# Side-chain replacements in a minibinder for a Spirochaeta thermophila protein

The target is a phenylacetic acid degradation-related protein from Spirochaeta thermophila.

Target sequence: MGDRIRNPYVGIEGYRCFGCAPHNPVGLRMSFEVEGEEVVCRWEPREELQGYYRVLHGGIQATLLDEAGSWVVFALVGTSGTTQELQVSYERPVYVDRGALTVRARLSHMEGHLAHVEGVIEDGEGRVCARGRMVYFTVPEHIARRRFFYPGREAFLEGATGDR

Starting binder: MSISARIMRNFMRNIFINSETAAEAKRDIEEMIAAHVNTKHGEEYKKIFEEIMKKVEEKEKEEKKQ

Co-folded model of the target and the binder:
Amino acid sequence: MGDRIRNPYVGIEGYRCFGCAPHNPVGLRMSFEVEGEEVVCRWEPREELQGYYRVLHGGIQATLLDEAGSWVVFALVGTSGTTQELQVSYERPVYVDRGALTVRARLSHMEGHLAHVEGVIEDGEGRVCARGRMVYFTVPEHIARRRFFYPGREAFLEGATGDR
Amino acid sequence: MSISARIMRNFMRNIFINSETAAEAKRDIEEMIAAHVNTKHGEEYKKIFEEIMKKVEEKEKEEKKQ
């Protein structure tokens, strides 16, 4: 149901993002779609990422939320920046052996250049297991392009340019 | 100093250090702050901008001697 988002950073030499690089063997290898105003990642846990027996490590859950939030900034806000704040509430256990999770994030509002983003991790039954509240310090788009390898919002959107 | 102001300072310093010319640094540092002087952290941003611009102006003067 969502529109697939490309990962344009893959072409950059040395790109090894722990969250989204598809060829980082120790990473999470997340990929994203846009569904309405949300970025969405359907993600399969691995047993190597457990904390307590069979429970997905809370730090991995925080990383999932932060990466999804960064992709809200990249694909929906249209710039880049850095994480200023990440708050996570762990409401239900997430098990590494009970199927794929859904990670969702959306822009709540902009406070000047600060992007306030909310995210959730849902289990296979749609129950919310963790919630994130994130603040991203964004930079102006021209600076992101010139200094931080940001390729522009258009580079993330699959088939949007020229198809419509 | 607020967390946001520390992050702004770090970006401005990074721009200054990695610019080839004072003109490039000035352009990008001015752009970093342009819409934000009248926001919640704007006074802190203005002070940081003034500090870094002294260094940019010194670099500009040195470039003109050469």

Every structure and every change in binding described here comes from computation, not measurement.

## Trial 1: H to Y at position 36

H36, in the binder's second helix, rests against the target's H113 and hydrogen-bonds to it. Replacing it with Y leaves computed binding about level, so the starting binder remains the working design. The larger ring touches target H113, F137, V139 and P140, and trades the H113 hydrogen bond for one to the T138 backbone. These gains and losses may roughly cancel.

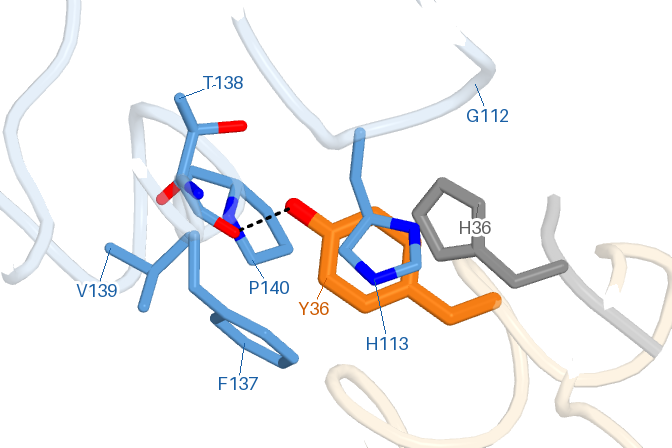
H to Y at position 36 near target H113 and F137 to P140, with the old side chain gray, the new one orange and target residues blue. Each close-up shows one of several predicted models, with close polar atoms joined by dashes; the discussion ignores those that don't recur across predictions.

## Trial 2: I to T at position 7

The binder's I7, in the first helix, lies against target strand residues T82, Q84 and F137. T here is predicted to impair binding and is dropped. It keeps F137 and hydrogen-bonds to Q84 but loses T82, suggesting that a polar bond does not repay the lost hydrophobic bulk.

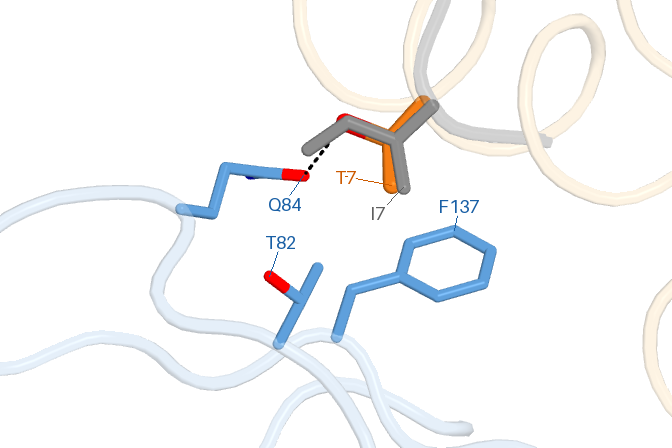
I to T at position 7, with target T82, Q84 and F137.

## Trial 3: E to Y at position 24, R to K at 27, D to Y at 28

All three sit in the binder's second helix. E24 grazes target R147, R27 lies near the like-charged R146 and R147, and D28 forms salt bridges with both arginines while touching I143. Computed binding falls sharply, and the set is discarded. No reliable bound structure emerges. Removing acids that face arginines is a plausible cause, though the replacements cannot be separated.

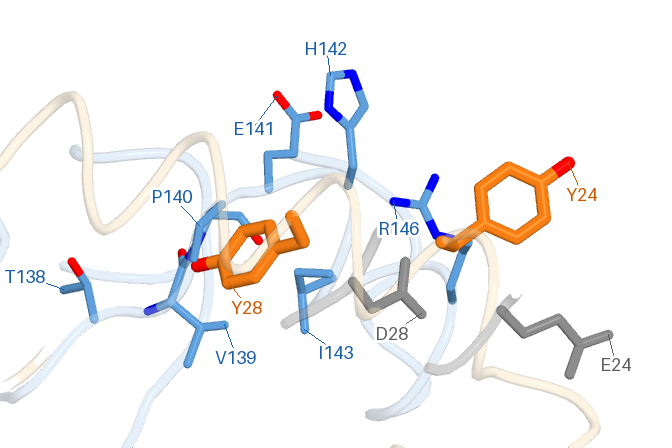
D to Y at position 28 and E to Y at 24, laid onto the earlier design's pose near target H142, I143 and R146.

## Trial 4: I to M at position 7, R to W at 27, Y to L at 45

Binder I7 covers target T82, Q84 and F137, and R27 leans on R146. Y45, in the third helix, touches and hydrogen-bonds to target H113. The combination is predicted to be very harmful and is not kept. The binder cannot be placed with confidence, so contacts cannot show which replacement matters.

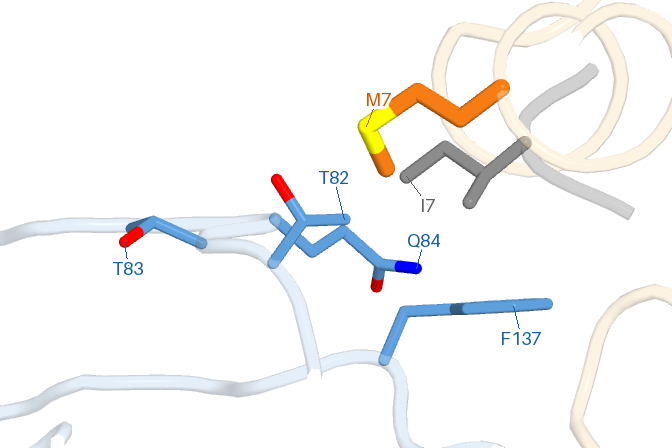
I to M at position 7, with target T82, T83, Q84 and F137.

## Trial 5: T to E at position 39

T39, in the loop after the binder's second helix, has no lasting target contact. E is predicted to be harmless but no real help, and the working design stands. It reaches target G112 and H113, hydrogen-bonding to the latter's backbone and side chain. The cost of drawing a charged group out of water may offset those bonds.

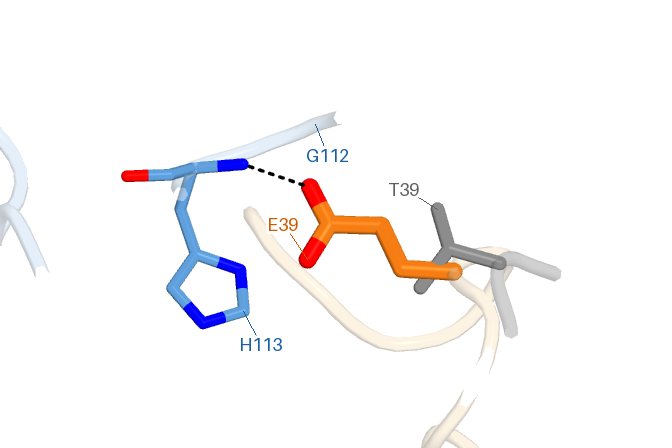
T to E at position 39, with target G112 and H113.

## Trial 6: I to V at position 7, D to R at 28, H to L at 36

Binder I7 sits on the target's strands, D28 pairs with target R146 and R147, and H36 hydrogen-bonds to H113. Computed binding goes far down, and the variant is rejected. Its placement is uncertain. A positive charge facing the arginines could explain this, but so could lost packing at 7 or lost hydrogen bonding at 36.

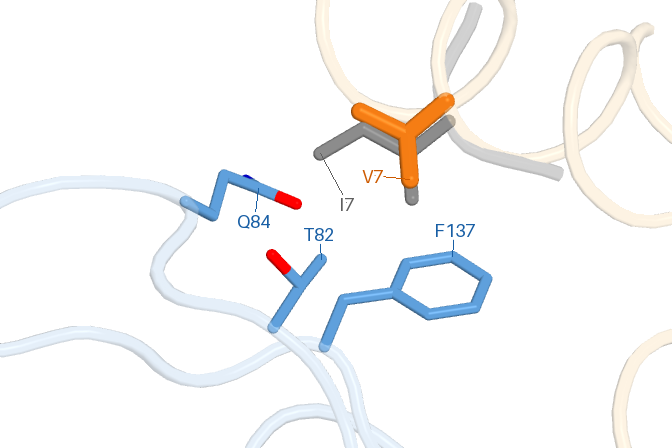
I to V at position 7, laid onto the earlier design's pose beside target T82, Q84 and F137.

## Trial 7: N to T at position 14

N14, in the binder's first helix, only brushes target F148. With T, computed binding hardly moves, and N stays. The new contact is just as faint, probably because both small polar residues sit at the interface's edge.

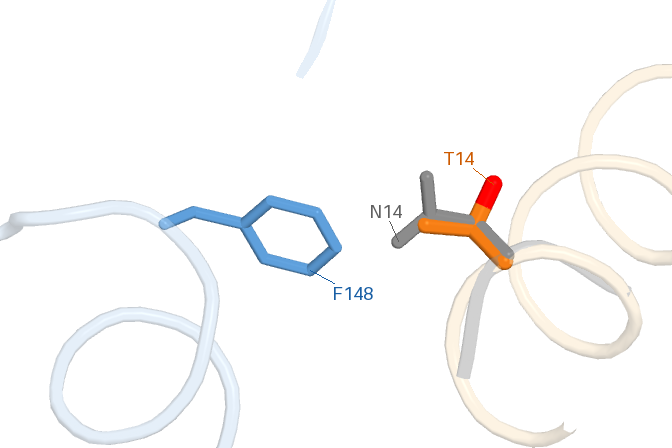
N to T at position 14, with target F148.

## Trial 8: I to T at position 3, H to Y at 36, T to E at 39

Binder I3, in the first helix, touches target Q84, H36 bonds to H113, and T39 has no regular partner. Together the replacements are predicted to improve binding, and all three enter the working design.

T3 still meets Q84. Y36 lies against target H113, V139 and P140 and hydrogen-bonds to the backbone of T138 and V139, while E39 touches G112 and H113 and bonds to the H113 backbone. Binder M32 and A35 now reach P140, as E31 loses P140 and I143. Y36 and E39 were each neutral alone and T3 is untested alone, so the gain could reflect T3, cooperation, or both.

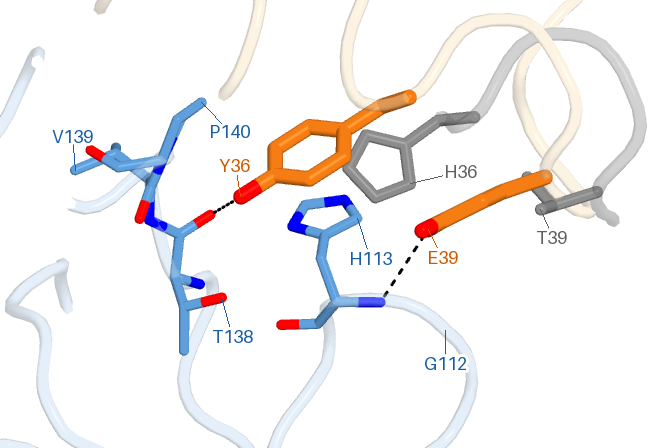
H to Y at position 36 and T to E at 39, with target G112, H113, T138, V139 and P140.

## Trial 9: S to V at position 4, D to G at 28, K to L at 40

The binder's S4, in the first helix, skims target Q84, H113, L114 and F137. D28 forms salt bridges with target R146 and R147, and loop residue K40 forms one with E111. This set is predicted to impair binding severely and is abandoned. No dependable complex is found, perhaps because charge pairing disappears at both sites and glycine loosens the helix.

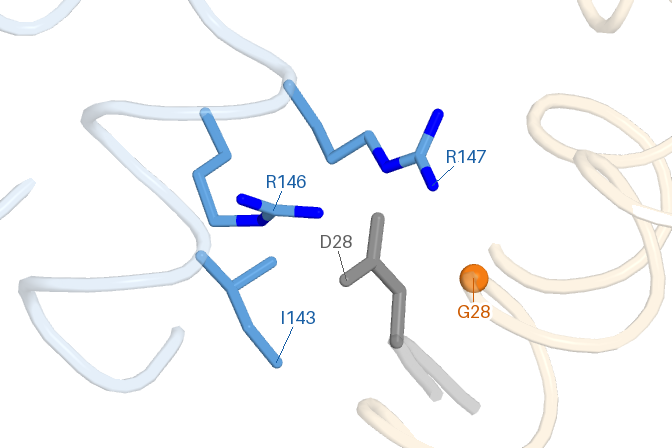
D to G at position 28, with target I143, R146 and R147.

## Trial 10: M to F at position 8, R to D at 27, A to F at 35

M8, in the binder's first helix, touches target F137. In the second, R27 lies near the target's arginines and A35 meets P140. Computed binding goes down, so none is retained. F8 keeps F137, D27 finds no steady partner, and F35 touches V139 and P140 while binder Y36 loses V139. F35 may crowd its neighbor, masking any benefit from removing the like charge.

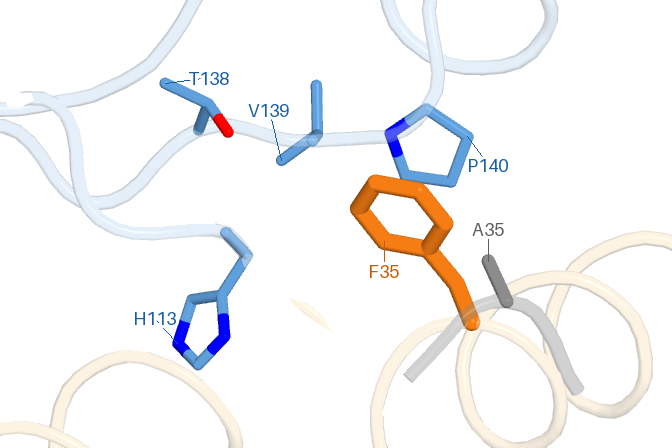
A to F at position 35, with target H113, T138, V139 and P140.

## Trial 11: D to L at position 28

Binder D28 touches target I143 and pairs its charge with R146 and R147. L alone is predicted to be very harmful, so D stays. L28 touches only R146, the salt bridges vanish, and binder I15 loses R147. The arginines apparently need an acidic partner, which fits the steep predicted losses in the sets containing Y, R or G here.

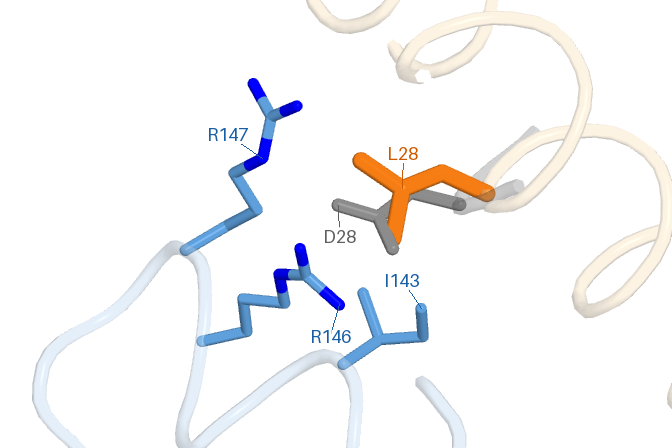
D to L at position 28, with target I143, R146 and R147.

## Trial 12: H to Y at position 41

H41, in a binder loop, makes only glancing contact with target L114. Y is predicted to be neutral and is not adopted. It grazes target E111 and L114, probably burying too little surface to matter.

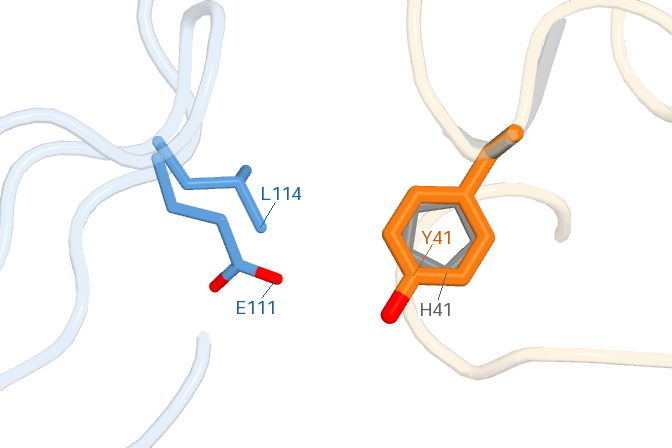
H to Y at position 41, with target E111 and L114.

## Trial 13: N to Y at position 14

Binder N14 lies at the fringe of target F148. Computed binding is essentially unchanged with Y, and so is the working design. The ring settles against F148, and the binder's N18 gains a backbone hydrogen bond with target R147. However, binder I15 and D28 lose packing against R147, which may cancel the gain.

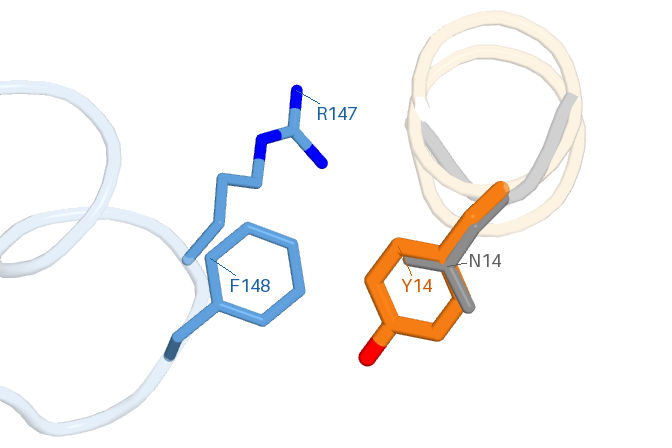
N to Y at position 14, with target R147 and F148.

## Trial 14: I to R at position 7, F to Y at 11, I to T at 15

Along the binder's first helix, I7 touches target Q84 and F137, F11 nestles among T82, F137, V139 and F148, and I15 meets R147. Computed binding drops steeply, and the set is discarded. R7 hydrogen-bonds to T82 and the T83 backbone. Y11 gains I143 but loses T82 and F148, T15 nearly leaves R147, and binder Y36 loses its bond to T138. This largely hydrophobic patch seems poorly suited to added polarity.

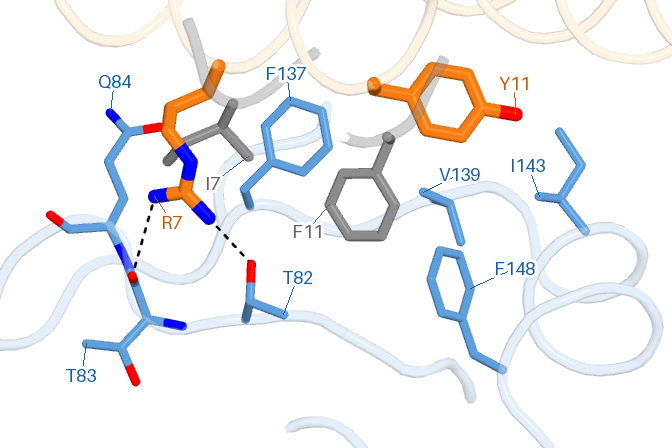
F to Y at position 11 and I to R at 7, with target T82, Q84, F137, V139 and F148.

## Trial 15: E to Y at position 24

The binder's E24 makes light contact with target R147. Y is predicted to be harmful and is left behind. It too only grazes R147, while binder M32 loses V139 and A35 loses P140. Since opposite charges attract without close contact, E24 may contribute more than its light touch suggests.

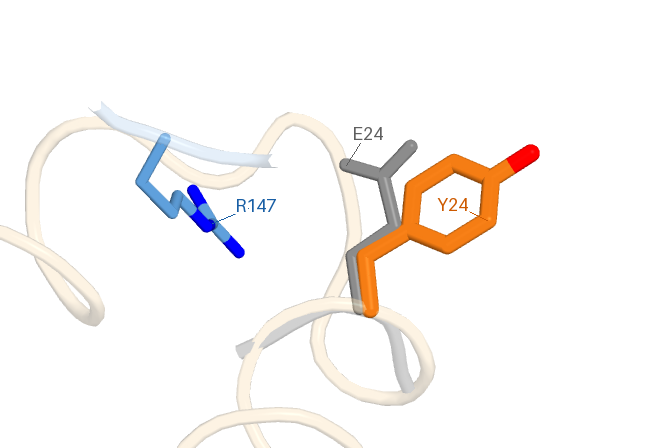
E to Y at position 24, with target R147.

## Trial 16: F to N at position 11, M to I at 32, A to G at 35

Binder F11 sits among target T82, F137, V139 and F148. In the second helix, M32 touches V139, P140 and I143, and A35 touches P140. The trio is predicted to impair binding greatly and is rejected. N11 keeps only F137 and adds a hydrogen bond to Q84, while I32 and G35 both lose P140. Other binder contacts rearrange, suggesting that the helices shift when this hydrophobic cluster is thinned.

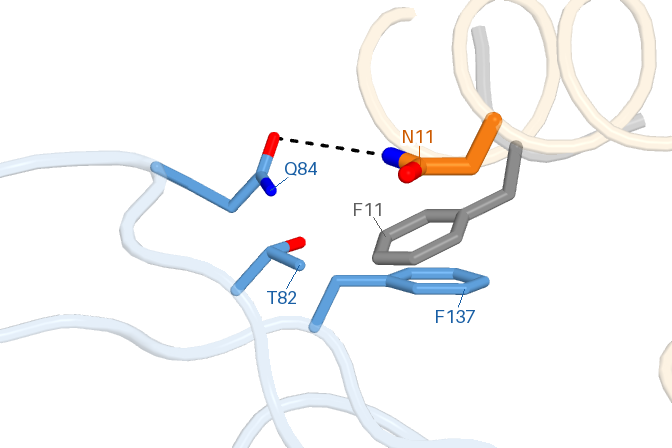
F to N at position 11, with the old binder laid onto the new pose beside target T82, Q84 and F137.

## Trial 17: I to L at position 33

I33, in the binder's second helix, has no consistent target contact. L is predicted to be helpful and joins the working design. It has no steady target partner either, so contacts do not explain the gain. Leucine generally suits helices better than isoleucine and may steady the binder's fold.

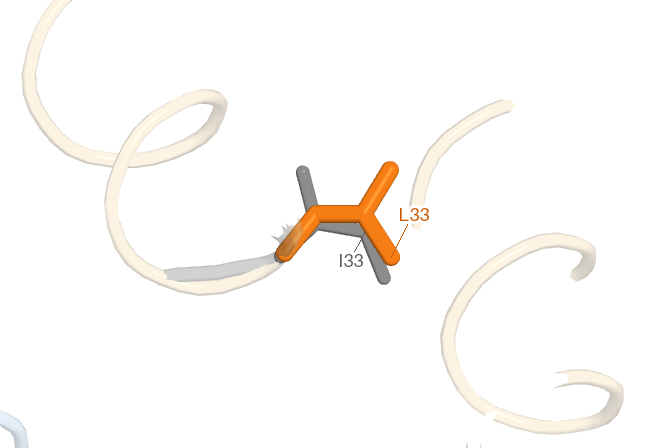
I to L at position 33, with no target residue close enough to be drawn.

## Trial 18: S to A at position 4, E to T at 39, K to E at 47

Binder S4 skims the target around F137, E39 touches G112 and bonds to the H113 backbone, and K47, in the third helix, has no regular target contact. Computed binding goes down, and the set is not kept. A4 rests on F137, T39 only brushes H113, and E47 remains without a target partner. Losing E39's bond may contribute, but this trial does not isolate it.

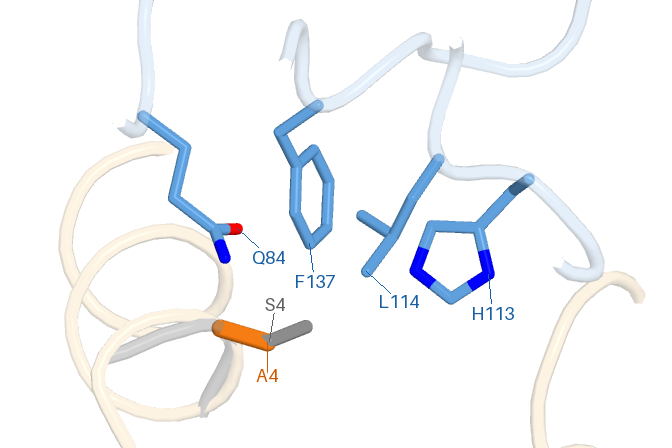
S to A at position 4, with target Q84, H113, L114 and F137.

## The resulting design

The best design comes from trial 17 and carries T3, L33, Y36 and E39. It is predicted to bind far better than the starting binder, with a confidently modelled interface in which binder E24 also forms a salt bridge with target R147.

Final binder: MSTSARIMRNFMRNIFINSETAAEAKRDIEEMLAAYVNEKHGEEYKKIFEEIMKKVEEKEKEEKKQ

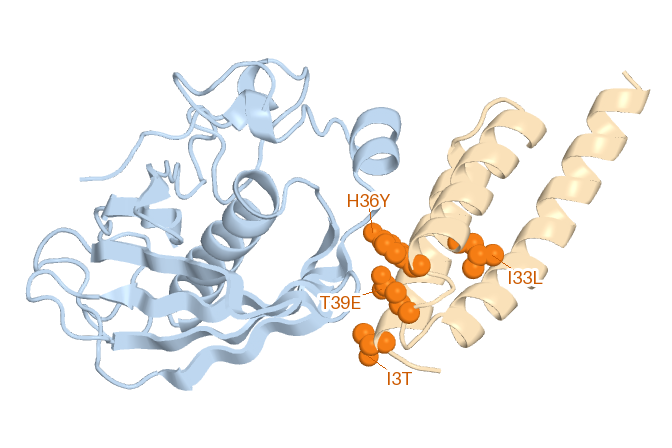
The whole final complex, with the target pale blue, the binder pale orange and side chains that differ from the start as orange spheres.

## What this target wants from a binder

The predictions favor acidic side chains facing target R146 and R147. The clearest case is binder D28, supported by E24, while E31 also pairs with R146 and bonds to H142.

They also favor hydrophobic cover from target F137 through V139, P140 and I143 to F148, supplied by binder I7, M8, F11, M32 and A35. Only position 7 was probed alone, so the case for the others rests on contacts and combined replacements.

Around target H113, the favored design combines Y36 and E39, which bond to the target backbone, with T3 at the binder's tip. Y45 bonds to H113 and K40 pairs with E111. Away from direct contact, L is preferred to I at binder position 33, while 14 and 41 tolerate the replacements tried.

The predictions argue against removing the acids at 24 and 28, making the hydrophobic cluster smaller or more polar, and assuming that an added contact means tighter binding.